Side-chain swaps in a nanobody against carbon storage regulator

The target was a bacterial carbon storage regulator.

Target sequence: MQNTDKIKVVTESGQSLEVLVTSISAEAIWVLIGEGPHSSKCKLEPTRNGLAYAGSIMGREIIYQRSVKNVREELAQKGQGGASHRWKR

Starting nanobody sequence: QVQLQESGGGLVQAGGSLRLSCAASGSISGIFSMGWYRQAPGKEREFVAGINSDGDTKYADSVKGRFTISRDNDTVYLQMNSLKPEDTAVYYCAAFEILSSRRPVIRLYWGQGTQVTVSS

Structure prediction before any mutation:
């Protein structure tokens, strides 16, 4: 996967960080933390209310502020067209 | 650059204890958080415990109450009590640095790993 599929996540302290998306579905978004050969996979899962995806780095929460509904809609549209699509921040 | 050196692994019977150490060296001023991950054969690397620069600690549910992370200067410790065979894994020290830029990113450093084997 090319490094053009980046999203912005927000830490508990409110800091925005860019991370690379390696796979995406409505149920889970997988990202890589760090760059190069020493990166680590991190799973983002829907929050209880479905308005965001949450995961953790070193035990600290990170949030992708995108609803499950919006992700599902973009996946359905992308599948129809078959073209690459950059995710909204 | 940051170098991490683990020590303290070994063989121990179930119910026993071990204390892991991780010494950080190099350009460590930007390190935001340090901690431990582990990887058992055939499994993915999983988070164990972390401590940030202000001393706040986090633990995986599977080790809560049995493991304690602490820091003394540039060395992070993991006290592992009441060890179970399920704790058998290679334990990796990890450090996270947040790089100052227009789009902040994380640089991740790993140690070489230290084997912990818990026999039943």
């Amino acid at each position: 996967m090319q490094n053009t599929d980046k999203i912005k996540v927000v830490t508990e302290s409110g800091q925005s960080l860019e991370v690379l998306v390696t796979s995406i579905s409505a149920e889970a978004i997988w990202v890589l933390i760090g760059e190069g050969p020493h990166s680590s996979k991190c799973k983002l899962e829907p929050t209880r209310n479905g308005l965001a995806y949450a995961g953790s780095i070193m035990g600290r929460e990170i949030i992708y502020q995108r609803s499950v509904k919006n992700v599902r809609e973009e996946l359905a549209q992308k599948g129809q067209g078959g073209a690459s699509h950059r995710w909204k921040r | 650059q940051v170098q991490l050196q683990e020590s303290g692994g070994g063989l121990v019977q179930a119910g026993g204890s071990l204390r892991l150490s991780c010494a950080a060296s190099g350009s460590i001023s930007g390190i935001f958080s340090m901690g431990w991950y582990r990887q058992a054969p055939g499994k993915e690397r999983e988070f164990v415990a972390g401590i940030n620069s202000d001393g706040d600690t986090k633990y995986a549910d599977s080790v809560k109450g049995r493991f304690t992370i602490s820091r003394d200067n540039d060395t992070v410790y993991l006290q592992m009590n009441s060890l179970k065979p399920e704790d058998t894994a290679v334990y990796y020290c990890a450090a996270f640095e947040i790089l100052s830029s227009r789009r902040p990113v994380i640089r991740l450093y790993w140690g070489q790993g230290t084997q912990v084997t818990v026999s039943s």

Residues are numbered sequentially along each chain. All structures and changes in binding were computed, and none was checked by experiment.

With R103H in the binder's CDR3, predicted binding was level with the starting design, the initial running best. Arginine had formed a salt bridge with target E18 but lay near the like-charged target R89. Histidine hydrogen-bonded to E18 and rested against it, perhaps trading a lost attraction for relief from repulsion. R103 stayed.

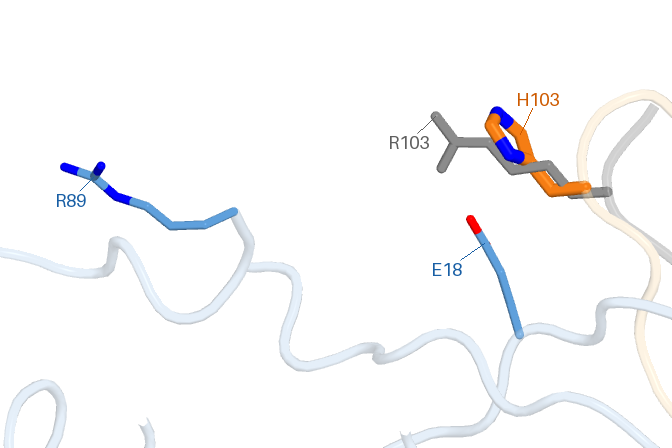
R103H beside target E18 and R89, with the old side chain gray, the new one orange and target residues blue. In every panel, a dashed line is a polar contact in that particular model; the text goes by what most predictions agree on, which may be fewer bonds.

With I106P in CDR3, the binder was predicted to outbind the running best. Proline kept isoleucine's contacts with target L17 and I33 and added a backbone hydrogen bond to target G34, while binder S33 came against target M58. Proline restricts the backbone and may have held the loop in a shape suited to that bond. This variant became the running best.

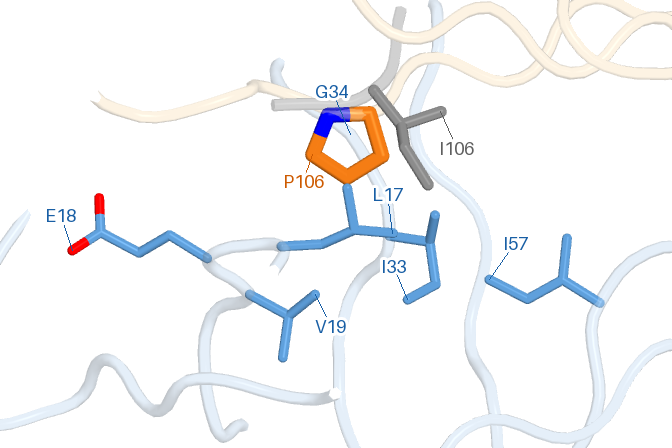
I106P among target L17, I33 and G34.

When S33G was introduced into CDR1, modelled binding weakened. Glycine scarcely reached target M58, which serine had touched, and binder D56 lost its salt bridge to target R60. Removing the side chain probably loosened this patch, and serine was retained.

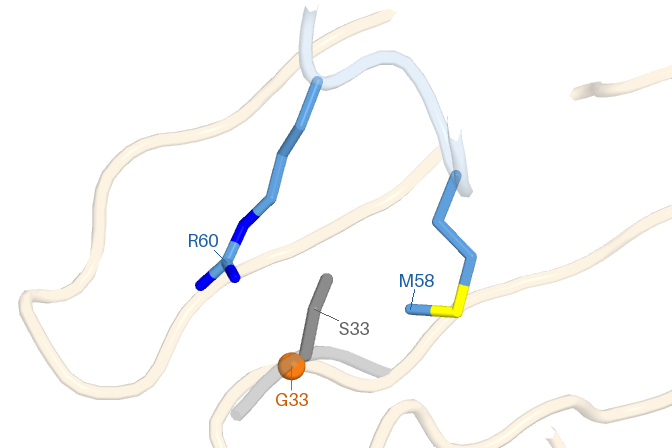
S33G near target M58 and R60.

Y109N in CDR3 was expected to leave binding as it was. Asparagine gave up tyrosine's contact with target H38. New contacts may have compensated: binder P106 met target V19, binder L108 met target M58, and binder W110 hydrogen-bonded to target S40. The swap was not kept.

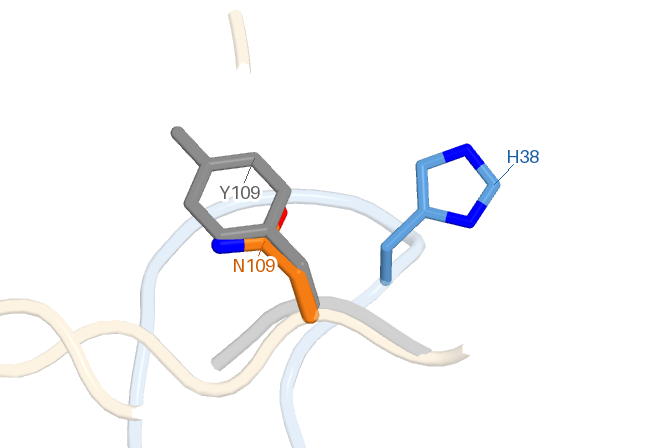
Y109N beside target H38.

S33Y in CDR1 left computed binding flat against the running best. Tyrosine lay against target R60 as well as M58, but the broader contact brought no evident benefit, and the swap was set aside.

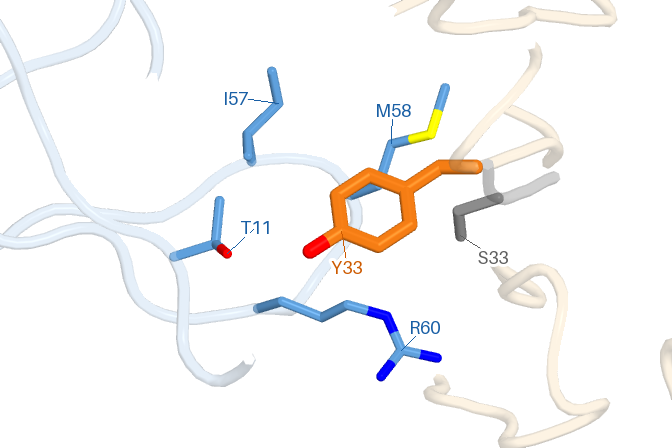
S33Y with target M58 and R60.

With F96M in CDR3, the binder appeared in the model to match the running best. Phenylalanine had touched target L17, I57 and M58, and methionine kept I57 and M58. Its long, flexible, nonpolar chain was apparently an adequate substitute for the ring, though F96 remained.

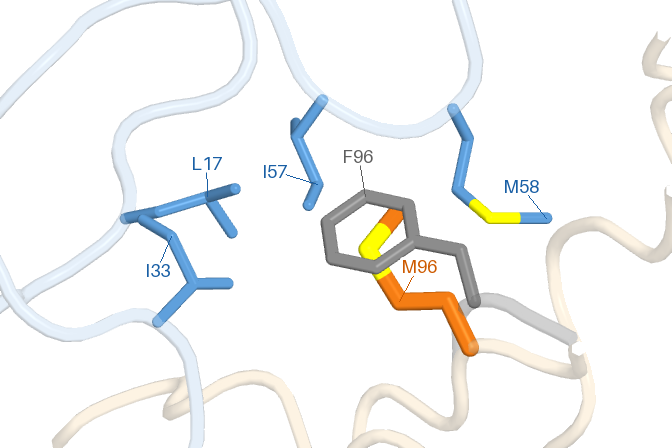
F96M facing target L17, I33, I57 and M58.

When S33E in CDR1 and L108M in CDR3 were introduced together, predicted binding improved greatly. Glutamate preserved the contact with target M58 and formed a salt bridge with target R60. Leucine had touched target S40 and shared a backbone hydrogen bond with target H38. Methionine retained both, added further bonding to H38, and extended to target S39, I57 and M58. Binder R107 also settled against H38. Charge pairing and fuller packing were both plausible contributors, and this variant could not separate them. Both swaps entered the running best.

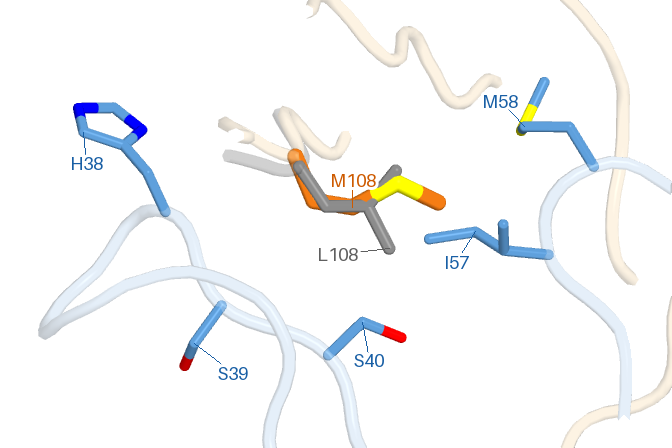
L108M among target H38, S39, S40, I57 and M58.

F96L in CDR3 was expected to weaken binding. Leucine held target I57 but lost M58, and binder M108 drew away from target S39 and I57. A new salt bridge between binder K58 and target E12 did not make up the difference. Leucine is nonpolar but reaches less far than phenylalanine or methionine, which may explain the decline. It was discarded.

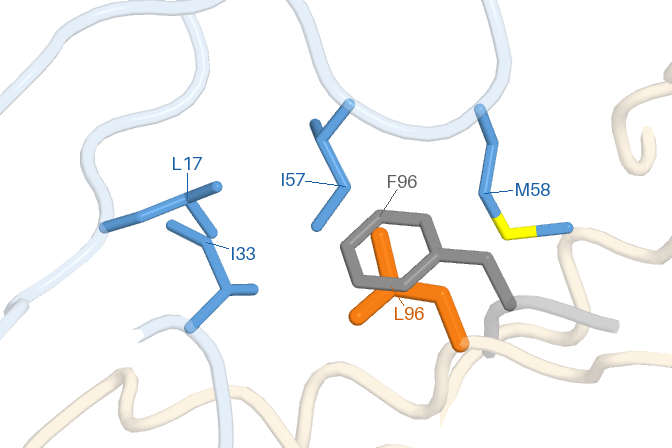
F96L facing target L17, I33, I57 and M58.

F96V at the same site sent computed binding far below the running best. Valine still touched target I57 and M58, but binder M108 lost target M58 while gaining I33, and binder K58 lost target G59. The short side chain possibly forced its neighbours to rearrange. F96 stayed.

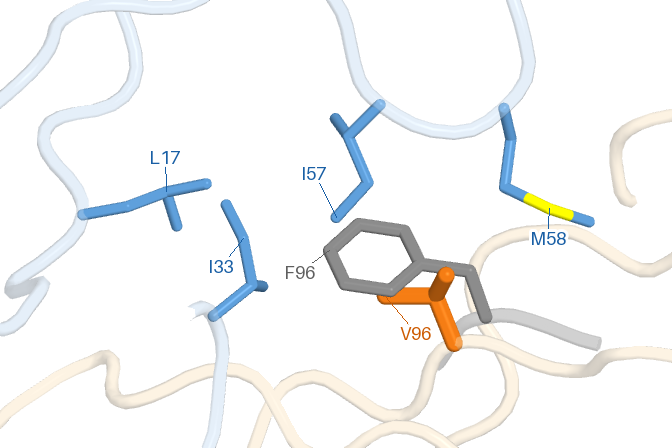
F96V facing target L17, I33, I57 and M58.

With M34R in CDR1, the binder was predicted to outbind the running best. Methionine and arginine both merely grazed target M58, so direct contacts did not explain the gain. Elsewhere, binder E44 met target W30 and binder P106 regained target L17, while binder E33 lost its packing against target R60 but kept the salt bridge. The effect may have been indirect. R34 was carried forward.

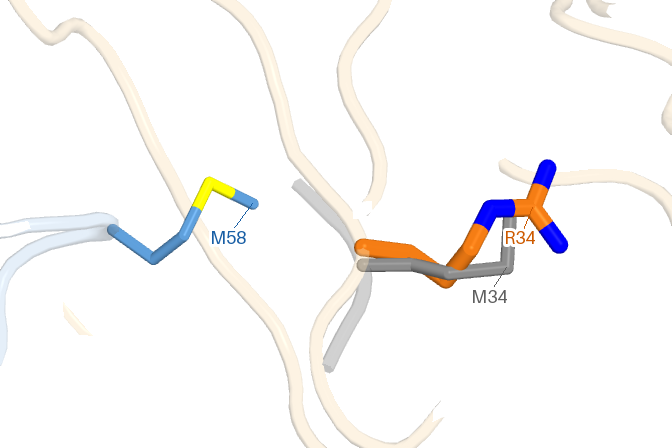
M34R near target M58.

When A94Y was introduced at the base of CDR3, modelled binding weakened sharply. Alanine had sat against target M58, and with tyrosine no reliable arrangement of the complex emerged. The ring was probably too bulky for the space, and alanine was kept.

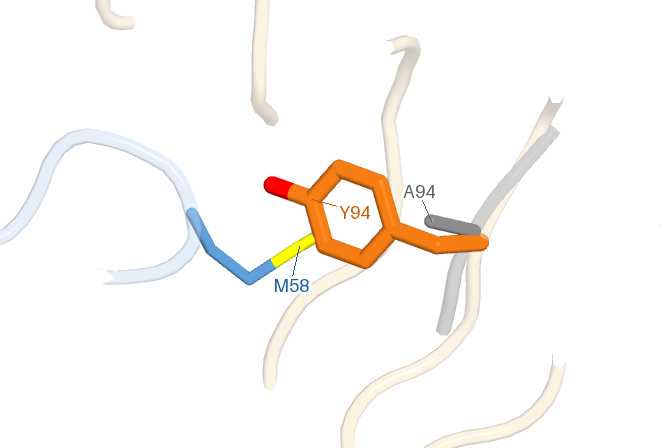
A94Y near target M58, with the variant laid onto the earlier design's pose.

M108L, restoring the original CDR3 residue, was expected to weaken binding greatly. Methionine had spanned target S39, S40, I57 and M58, whereas leucine only brushed S40 and M58, and the hydrogen bonds to target H38 disappeared. Binder E44 lost target W30 and its salt bridge to K41, and binder W110 lost its hydrogen bond to target S39. This reversal isolated the value of M108, whose unbranched chain seemed to fit where leucine's could not. Methionine stayed.

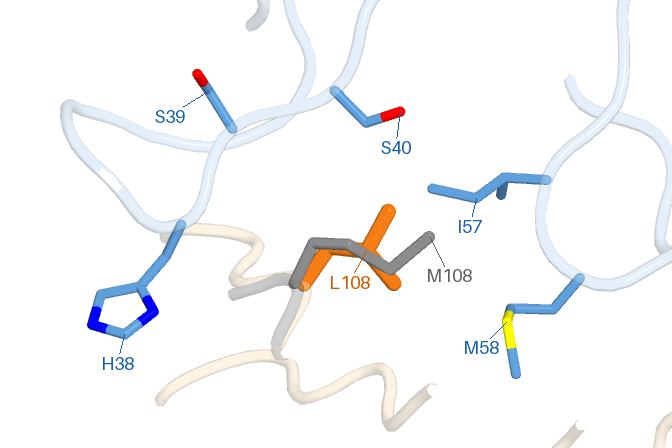
M108L among target H38, S39, S40, I57 and M58.

I98T and R107L together in CDR3 left predicted binding flat. Isoleucine had rested on target Q15 and L17, while the smaller threonine hardly reached Q15. Leucine kept arginine's packing on target H38 but could not supply its hydrogen bond. Fresh contacts from binder F96 to target L17 and I33 may have offset these losses. Neither swap was adopted.

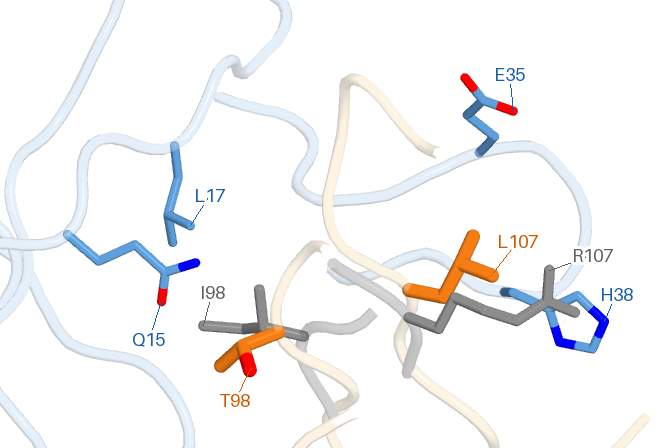
I98T and R107L with target Q15, L17 and H38.

With K58G in CDR2 and P104Y in CDR3, the binder was predicted to underperform the running best by a wide margin. Lysine had lain against target G59 and R60, despite sharing R60's charge, and glycine made no lasting contact. Proline had skimmed target S16 and L17, while tyrosine skimmed target E18, and binder P106 lost L17. Lost packing or a less constrained CDR3 could each have been responsible. Both swaps were dropped.

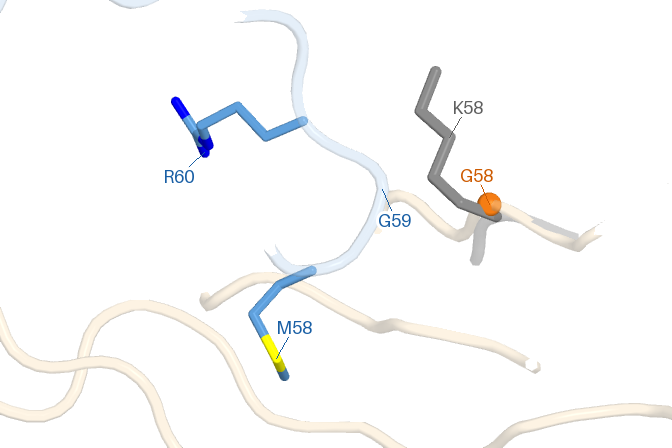
K58G beside target M58, G59 and R60.

When F96T was introduced into CDR3, computed binding fell steeply. Threonine made only glancing contact with target I57 and M58, and binder I98 lost target Q15. A short, partly polar side chain seemed poorly suited to this nonpolar surface, and it was not kept.

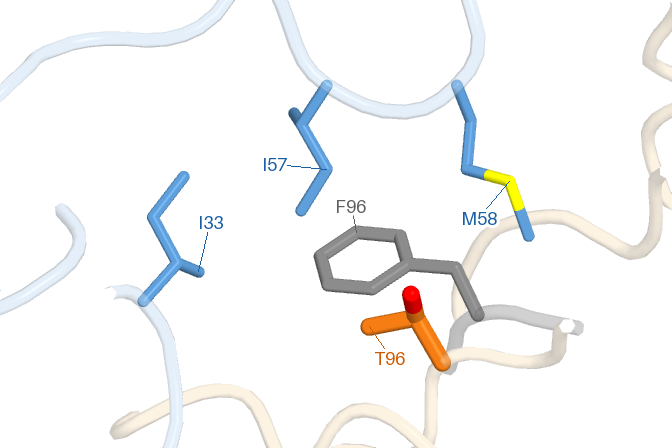
F96T facing target I33, I57 and M58.

F96E was expected to weaken binding greatly. Where phenylalanine had covered target I57 and M58, glutamate gave no dependable model of the complex. Burying a charge against nonpolar residues is costly, which was the likely reason. F96 again remained.

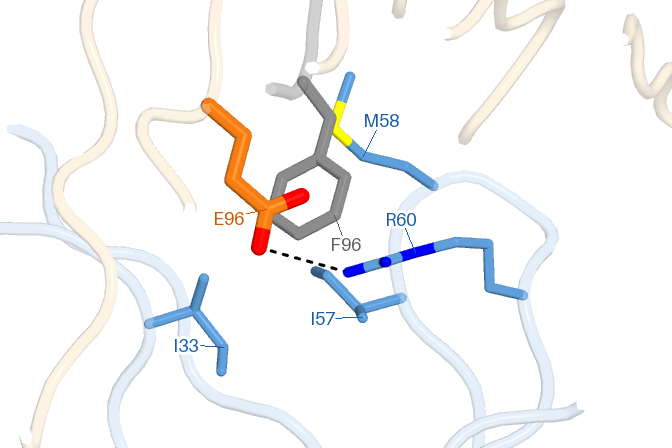
F96E near target I33, I57, M58 and R60.

K58N in CDR2 left modelled binding level with the running best. Asparagine kept the contact with target G59, gave up both the packing and the charge repulsion at target R60, and hydrogen-bonded to the backbone of target M58. Lysine thus appeared replaceable, although the running best was unchanged.

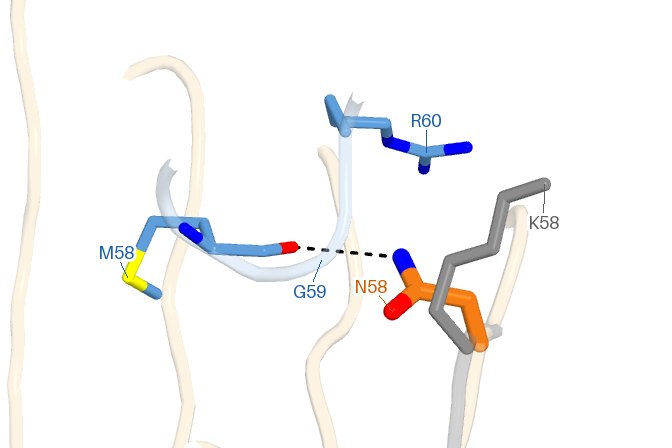
K58N beside target M58, G59 and R60.

The best design overall carried S33E, M34R, I106P and L108M, and was predicted to bind far better than the starting nanobody.

Final sequence: QVQLQESGGGLVQAGGSLRLSCAASGSISGIFERGWYRQAPGKEREFVAGINSDGDTKYADSVKGRFTISRDNDTVYLQMNSLKPEDTAVYYCAAFEILSSRRPVPRMYWGQGTQVTVSS

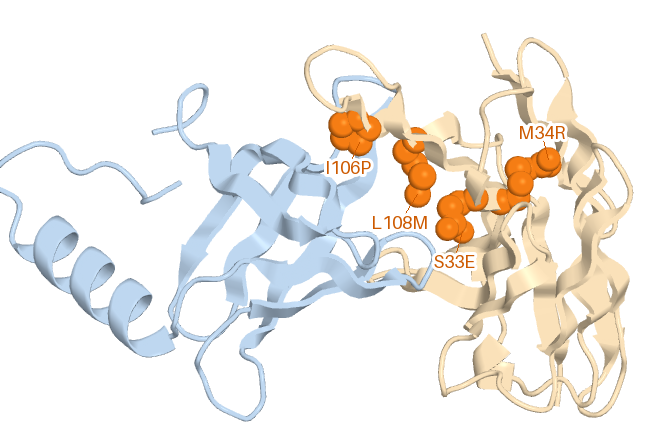
The final complex, with the target pale blue, the binder pale orange and side chains that differ from the start as orange spheres.

The predictions favored close nonpolar packing around target I57 and M58. On the binder, this meant methionine at 108, a large hydrophobic residue at 96 (phenylalanine, or methionine in an earlier background) and the small alanine at 94, with framework Y37 and F47 also contacting M58. Proline was favored at binder position 106, against target L17 and I33, and arginine at 34, for reasons that remained unclear. Around this core, binder E33 and D56 paired with target R60, binder E44 paired with target K41, and binder residues 107 to 110 ran along target H38 to S40. The acidic residues suited their partners, though none was tested alone.

Binder positions 58, 103 and 109 each tolerated a polar replacement, and 98 and 107 tolerated a joint change. The predictions disfavored shorter aliphatic, polar or charged side chains at 96, a bulky ring at 94, leucine at 108, glycine at 33, and the combination of glycine at 58 with tyrosine at 104.